# Antibody replacements against a ChrR-like cupin

A loop proline, lying against two light-chain loops of the starting antibody Fv, was the landmark of the site on the target, a ChrR-like cupin domain-containing protein from an Opitutales bacterium. All structures and outcomes here came from computation, and no affinity was measured.

Target sequence, possibly one domain of the protein: MKILHKDESTGVVTVLRKFAAGSIIPAHTHPLANEWAYVLSGEWEESEKVYTQGTLFHAPKGERHGPHKANTEVISLTHFDGPLTVE

Starting Fv: VH: EVQLVESGGGLVKPGGSLRLSCAASGFDIEDYTMHWVRQAPGKGLEWVSSIGYLYGNTYYADSVKGRFTISRDNSGNSLFLQMNSLRVEDTAVYYCARGLPNFMGDDDDEDFNNWGQGTLVTVSS VL: QSVLTQTPSASGTPGQRVTISCSGSRSNIADTNVYWFQQFPGAAPQLLIYRDNQRPSGVPARFSGSKSDTSASLAISGLRSEDEAHYYCAALGDNPNIIVFGGGTKVTVL

In silico complex, binder last:
Amino acid sequence: MKILHKDESTGVVTVLRKFAAGSIIPAHTHPLANEWAYVLSGEWEESEKVYTQGTLFHAPKGERHGPHKANTEVISLTHFDGPLTVE
Amino acid sequence: EVQLVESGGGLVKPGGSLRLSCAASGFDIEDYTMHWVRQAPGKGLEWVSSIGYLYGNTYYADSVKGRFTISRDNSGNSLFLQMNSLRVEDTAVYYCARGLPNFMGDDDDEDFNNWGQGTLVTVSS
Amino acid sequence: QSVLTQTPSASGTPGQRVTISCSGSRSNIADTNVYWFQQFPGAAPQLLIYRDNQRPSGVPARFSGSKSDTSASLAISGLRSEDEAHYYCAALGDNPNIIVFGGGTKVTVL
Repeated sequence: MKILHKDESTGVVTVLRKFAAGSIIPAHTHPLANEWAYVLSGEWEESEKVYTQGTLFHAPKGERHGPHKANTEVISLTHFDGPLTVE
Repeated sequence: EVQLVESGGGLVKPGGSLRLSCAASGFDIEDYTMHWVRQAPGKGLEWVSSIGYLYGNTYYADSVKGRFTISRDNSGNSLFLQMNSLRVEDTAVYYCARGLPNFMGDDDDEDFNNWGQGTLVTVSS
Repeated sequence: QSVLTQTPSASGTPGQRVTISCSGSRSNIADTNVYWFQQFPGAAPQLLIYRDNQRPSGVPARFSGSKSDTSASLAISGLRSEDEAHYYCAALGDNPNIIVFGGGTKVTVL
């Protein structure tokens, strides 16, 4: 991954992420941050829904989401509006 | 170079207390889930406790809940396990381990690749 | 609590392929990451496989991981005498801050 912007005082961060084909991100919550992820390339699957290039995914603060599967290599642009913690 | 070094093990009587320390170097412990894992003599690995990223919550195995407290000192880059009301069945080697990074699923980190050498806790009358 | 079950032992001759199984639930195996650890007597566990099938730097390609909905496997191809050790599977628990270990498999090289 590559951090594009980070505010240390708030924990706000924008990152360019890369997921290997076959990767699974387990189901989880972000108690302190909303997440927006824009798919730049590849095929990202959640609950039999497939997100491809041009999709914007939104995970509200505290709402459980995932598991996510990279059916191919996935590149995303992701923004968290607060410090990333995972439960 | 990532390193984890446990200390604070020893011999203690049932009902006693010990405080384990894990000194971390080569990374910031606040950026990872940190774990205590134990292994009784001749037995398998047993997860004991973990603490999440930065503002993270603490988690405990049922067998230690209410008796053990995990904590960390981010400025000292150290993880701790306060063990109270110790029992004979708590006898084990205690390892600290670095778990998941902040950004789960990224290719940059190898989850659970870093373990300390372990510190022996013996609970015996 | 989730339970991961391993066969307690496996054996092979040098050059053979040994497969170790780990059974659990879909919520652990299919829906989280599976890990495999190697442990020699008197030493800390060492990661062999993370995120189901990834090898950390320095782990030979003869170690490989795979999984299905409720089970995971570690394969050791080209078995060597130095592979005699205990092997533990693990998977994440009810949330990613919790890890669950299998009971371990002793691999014997004949």

Numbering ran sequentially along each chain rather than by an antibody scheme. Initially, light T32 and L92 met that proline, target P26, while heavy F103 lay against target M1, V13, V15, R17, F80 and L84. Each design was built on and compared with the baseline, the best design up to that point.

## 1. Heavy D107A and light L92T

Heavy D107A with light L92T left predicted affinity essentially unchanged, and neither was kept. The aspartate had only grazed target K18, F19 and A20, whereas the alanine rested against K18 and formed a hydrogen bond with it, backbone to backbone. The smaller threonine lost most of the leucine's contact with target P26, and the pose shifted. A gain and a loss may have cancelled.

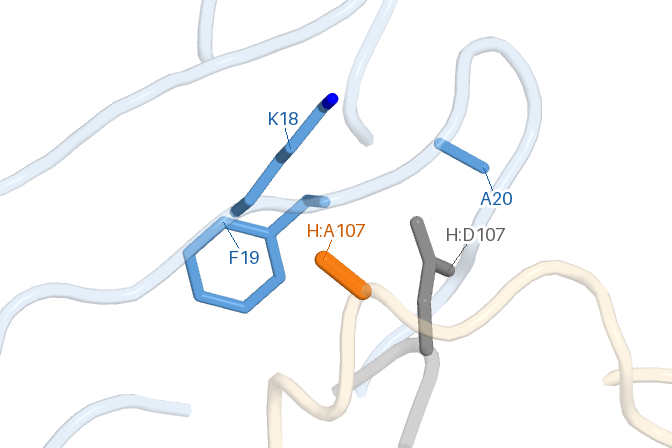
Heavy D107A beside target K18, F19 and A20, with the old side chain gray, the new one orange and target residues blue. Dashes in these pictures mark polar contacts in a single prediction; the text counts only contacts that most of the models share.

## 2. Light N33F

Light N33F, in CDR-L1, was predicted to destabilize the complex severely. The asparagine had sat at the fringe of target I24 and P26. With phenylalanine the antibody could not be placed reliably, so crowding by the large ring was only a possible explanation.

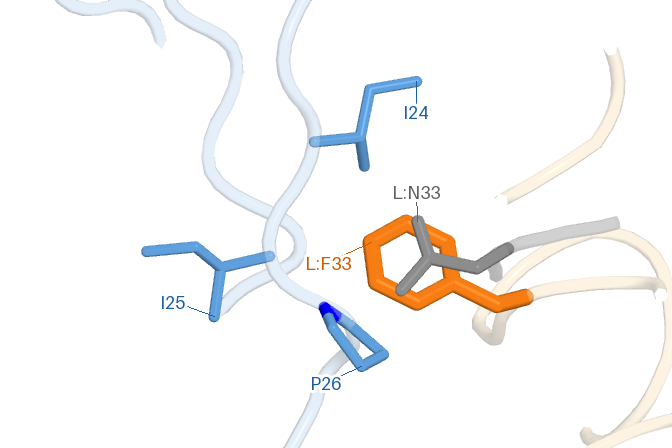
Light N33F with target I24, I25 and P26.

## 3. Heavy P101V

The design carrying heavy P101V came out behind in the prediction. This CDR-H3 proline had made no consistent contact with the target, and the valine design gave no trustworthy pose. Removing a proline frees the backbone and may have altered the loop, but contacts did not explain the loss.

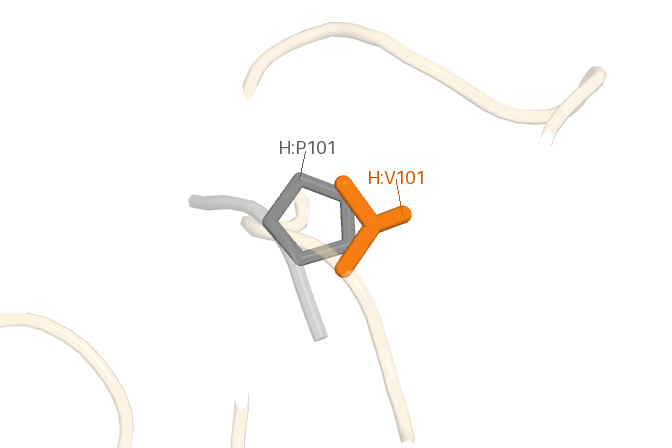
Heavy P101V, with no target residue near enough to draw.

## 4. Light I98T

Predicted affinity increased with light I98T, which entered the baseline. Neither side chain at this CDR-L3 position engaged the target steadily, but the pose moved. Heavy Y55 left target L32, reached L84 and hydrogen-bonded to the G11 backbone. Heavy N57 traded a hydrogen bond to target E87 for contact with T85, and heavy Y53 lost target V86. The benefit therefore appeared indirect.

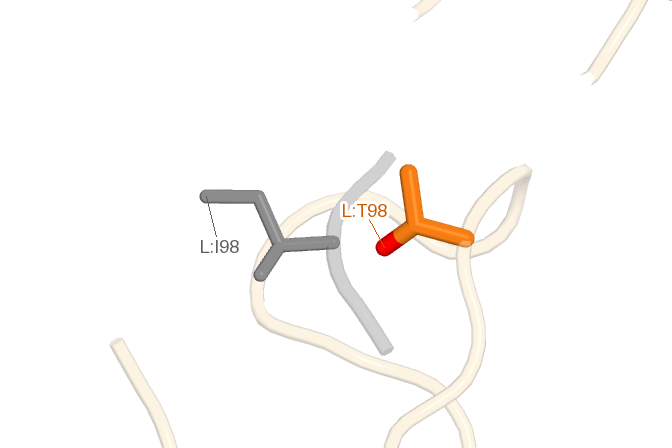
Light I98T, with no target residue within drawing range.

## 5. Heavy G56D and P101V

Together, heavy G56D and P101V were predicted to stabilize the complex, and both were carried forward. Neither position had a lasting target contact before or after. Elsewhere, heavy F103 gained target P26 and lost L84, light P96 gained target E87, and light N97 took over from heavy Y59 in hydrogen-bonding to the target V86 backbone.

Heavy P101V had been unfavorable alone, but heavy G56D and light I98T now accompanied it, so its own contribution was unresolved.

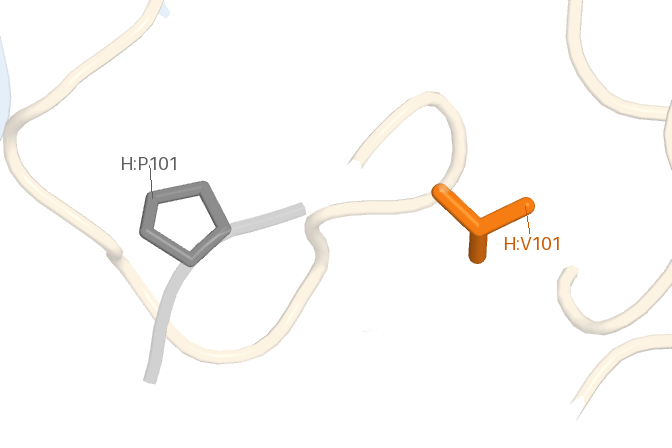
Heavy P101V, with the old binder laid onto the new pose and no target residue close enough to show.

## 6. Heavy F103V

With heavy F103V, predicted affinity decreased. The phenylalanine had spanned target P26 and V86, while valine reached only V86. Aromatic rings stack well against proline, and the shorter side chain probably could not bridge this nonpolar patch despite being hydrophobic itself.

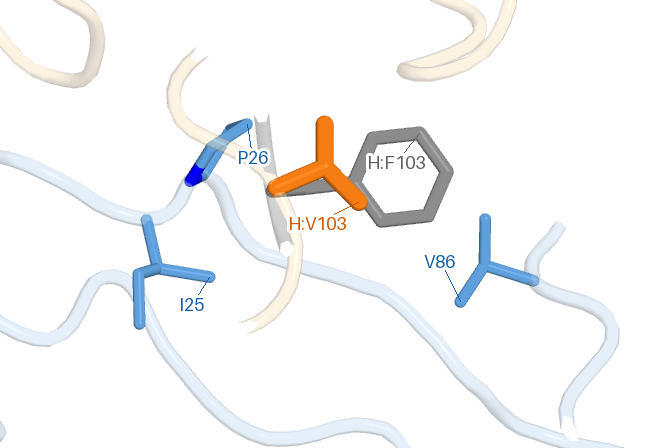
Heavy F103V with target I25, P26 and V86.

## 7. Light T32N and P96L

Combining light T32N and P96L put the design far behind in the prediction. The threonine had brushed target I24 and P26, and the proline had rested against target P26 and E87. No dependable pose emerged afterward. Losing the proline may have reshaped CDR-L3, although either replacement could have been responsible.

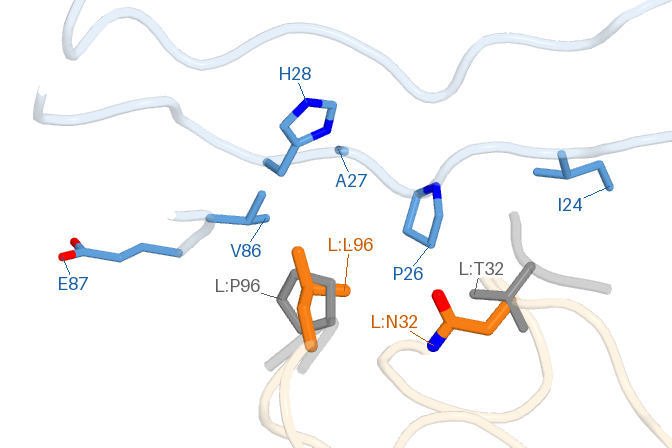
Light P96L and T32N with target I24, P26, A27, H28, V86 and E87.

## 8. Heavy L54K

Heavy L54K caused a large decrease in predicted affinity. The backbone of this CDR-H2 leucine had hydrogen-bonded to target K6, whereas lysine brought a second positive charge close to that residue. Neighboring heavy Y55 also lost its hold on target G11. Repulsion plausibly displaced the loop, and new contacts with target L84 and T85 evidently did not compensate.

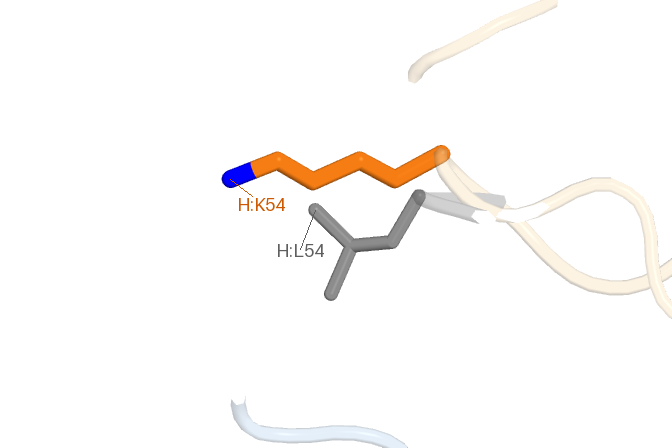
Heavy L54K, with the old binder superposed on the new pose and no target residue near enough to draw.

## 9. Heavy F112K

Heavy F112K came out ahead in the prediction and joined the baseline. Neither residue at this CDR-H3 position touched the target consistently. Heavy D106 gained a main-chain hydrogen bond with the target K18 backbone, while light R26 approached the similarly charged target K69. Light R51 lost its bond to the target A21 backbone, and light P96 lost target P26. An adjustment of CDR-H3 may have helped, but these mixed changes did not settle the cause.

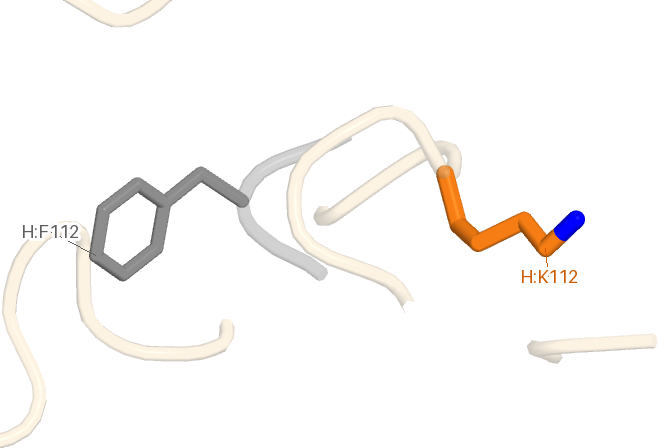
Heavy F112K, with the old binder overlaid on the new pose and no target residue in drawing range.

## 10. Light N33S

A strong destabilization of the complex was predicted for light N33S. In this baseline, the asparagine hydrogen-bonded to the backbone of target G22 and I24 and lay against S23 and I24. Serine scarcely reached I24, and the salt bridge between light D31 and target K69 also disappeared. An amide can donate and accept hydrogen bonds along an exposed backbone, and serine was probably too short to do the same.

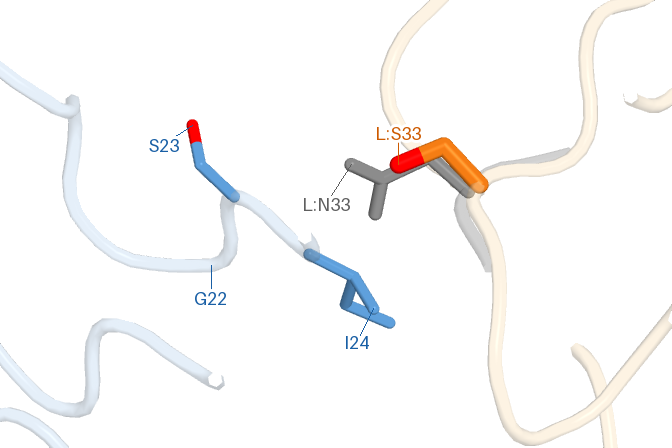
Light N33S with target G22, S23 and I24.

## 11. Heavy F103R and light D31M

Predicted affinity fell when heavy F103R was paired with light D31M. The phenylalanine had contacted target I25, P26, H28 and V86, with its backbone bonded to R17, but arginine held no steady contact. Methionine preserved the aspartate's contact with target P67 without its salt bridge to K69. Charge was thus added at a largely nonpolar patch and removed from an ion pair, and either could have mattered.

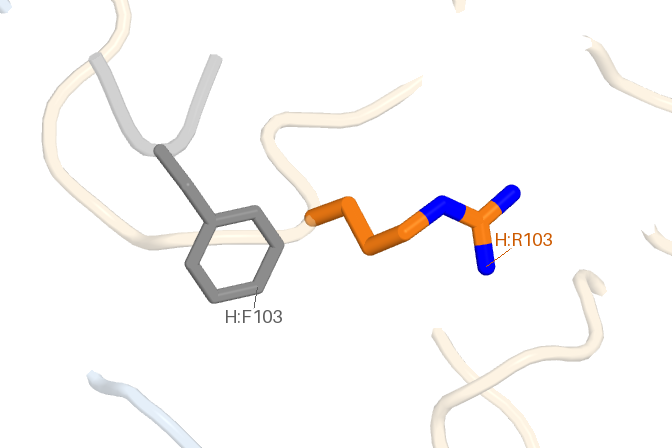
Heavy F103R, with the old binder laid onto the new pose and no target residue close enough to appear.

## 12. Heavy N57T and light R51L

Heavy N57T and light R51L were jointly predicted to destabilize the complex. Threonine only skimmed target T85, against which the asparagine had rested. Leucine kept the arginine's contact with target S23 but not G22. The bond from heavy D106 to target K18 and the salt bridge to target K69 were lost too, and the cost could not be divided between the replacements.

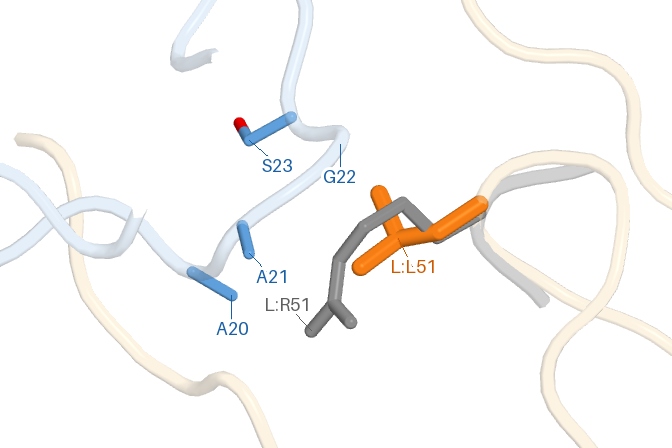
Light R51L with target A20, A21, G22 and S23.

## 13. Heavy L54V

Heavy L54V finished about level with the baseline in the prediction and was not adopted. Leucine had leaned on target I3, whereas valine made only glancing contact with K6. New contacts elsewhere, with target V13, P26 and the L84 backbone, may have offset that loss. Tolerance of valine suggested that lysine's charge had mattered more than the removal of leucine.

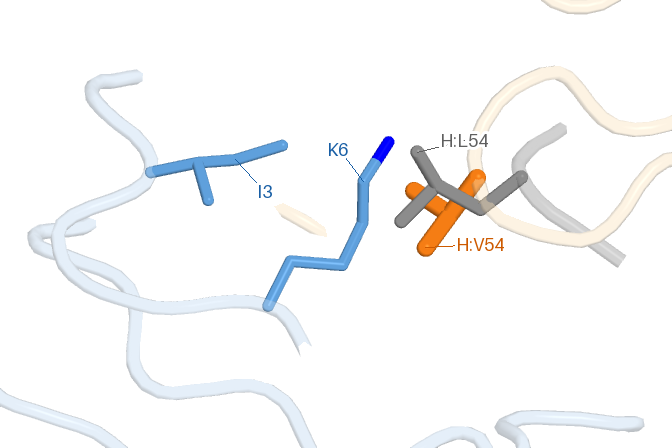
Heavy L54V with target I3 and K6.

## 14. Light R51Y

Light R51Y, in CDR-L2, lowered predicted affinity. Arginine had lain along target G22 and S23, while tyrosine met A20 and S23. The salt bridge from light D31 to target K69 again broke, suggesting that the rigid ring seated the light chain less favorably than the flexible arginine had.

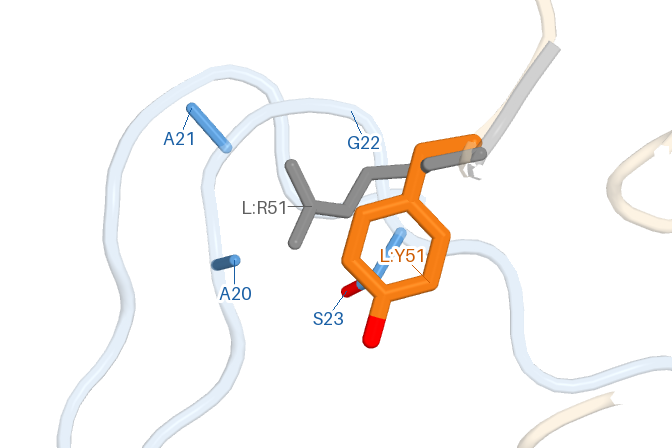
Light R51Y with target A20, A21, G22 and S23.

## 15. Light D31R

The charge reversal light D31R came out behind in the prediction. Arginine retained contact with target P67 but could not pair with K69 as aspartate had. Light R26 no longer sat near that lysine either, yet any relief from repulsion seemed insufficient. This single replacement supported a useful role for the salt bridge.

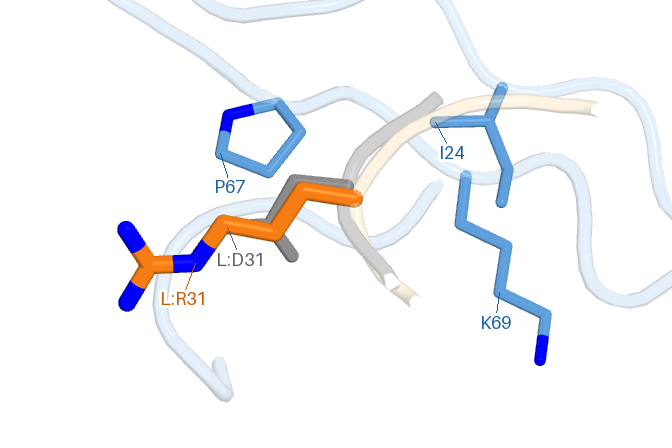
Light D31R with target I24, P67 and K69.

## 16. Heavy Y55L and light N33H

Predicted affinity decreased sharply with heavy Y55L and light N33H. Tyrosine had hydrogen-bonded to the target G11 backbone and contacted G11, P83 and L84; leucine, which lacks a hydroxyl, lay against target L32 and T85 instead. Histidine kept the asparagine's interactions with target S23 and I24 but lost the bond to G22. Light R51 also lost target G22 and S23. With both chains disturbed, neither replacement could be singled out.

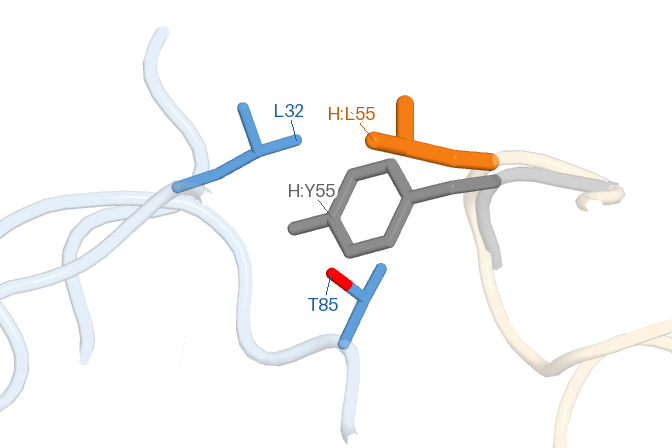
Heavy Y55L with target L32 and T85, the old binder being laid onto the new pose.

## The final design and what the predictions favored

Design 9 was the best overall, carrying light I98T and heavy G56D, P101V and F112K. It came out far ahead of the start in the prediction, although its modelled interface was only moderately confident.

Final Fv: VH: EVQLVESGGGLVKPGGSLRLSCAASGFDIEDYTMHWVRQAPGKGLEWVSSIGYLYDNTYYADSVKGRFTISRDNSGNSLFLQMNSLRVEDTAVYYCARGLVNFMGDDDDEDKNNWGQGTLVTVSS VL: QSVLTQTPSASGTPGQRVTISCSGSRSNIADTNVYWFQQFPGAAPQLLIYRDNQRPSGVPARFSGSKSDTSASLAISGLRSEDEAHYYCAALGDNPNTIVFGGGTKVTVL

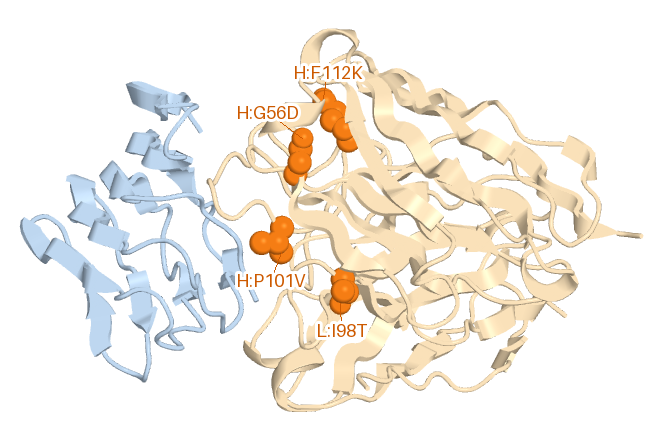
The whole final complex, with the target pale blue, the binder pale orange and side chains differing from the start as orange spheres.

None of the retained replacements contacted the target steadily, so the gains probably came from how the loops were presented. At the interface itself, the predictions favored a large aromatic side chain at heavy 103, against target I25, P26, H28 and V86. They also favored asparagine at light 33 for the backbone of target G22 and I24, an acidic residue at light 31 opposite target K69, and arginine at light 51 beside target G22 and S23. Heavy 54 suited an uncharged aliphatic residue.

Support for tyrosine at heavy 55 and proline at light 96 was weaker, since each was changed only alongside another position. Heavy M104 covered target M1, V15, F80 and L84 but was never varied.

The predictions disfavored positive charge at heavy 54 or light 31, both near target lysines, a smaller side chain at heavy 103, and either shortening the amide side chain at light 33 or exchanging it for a bulky ring.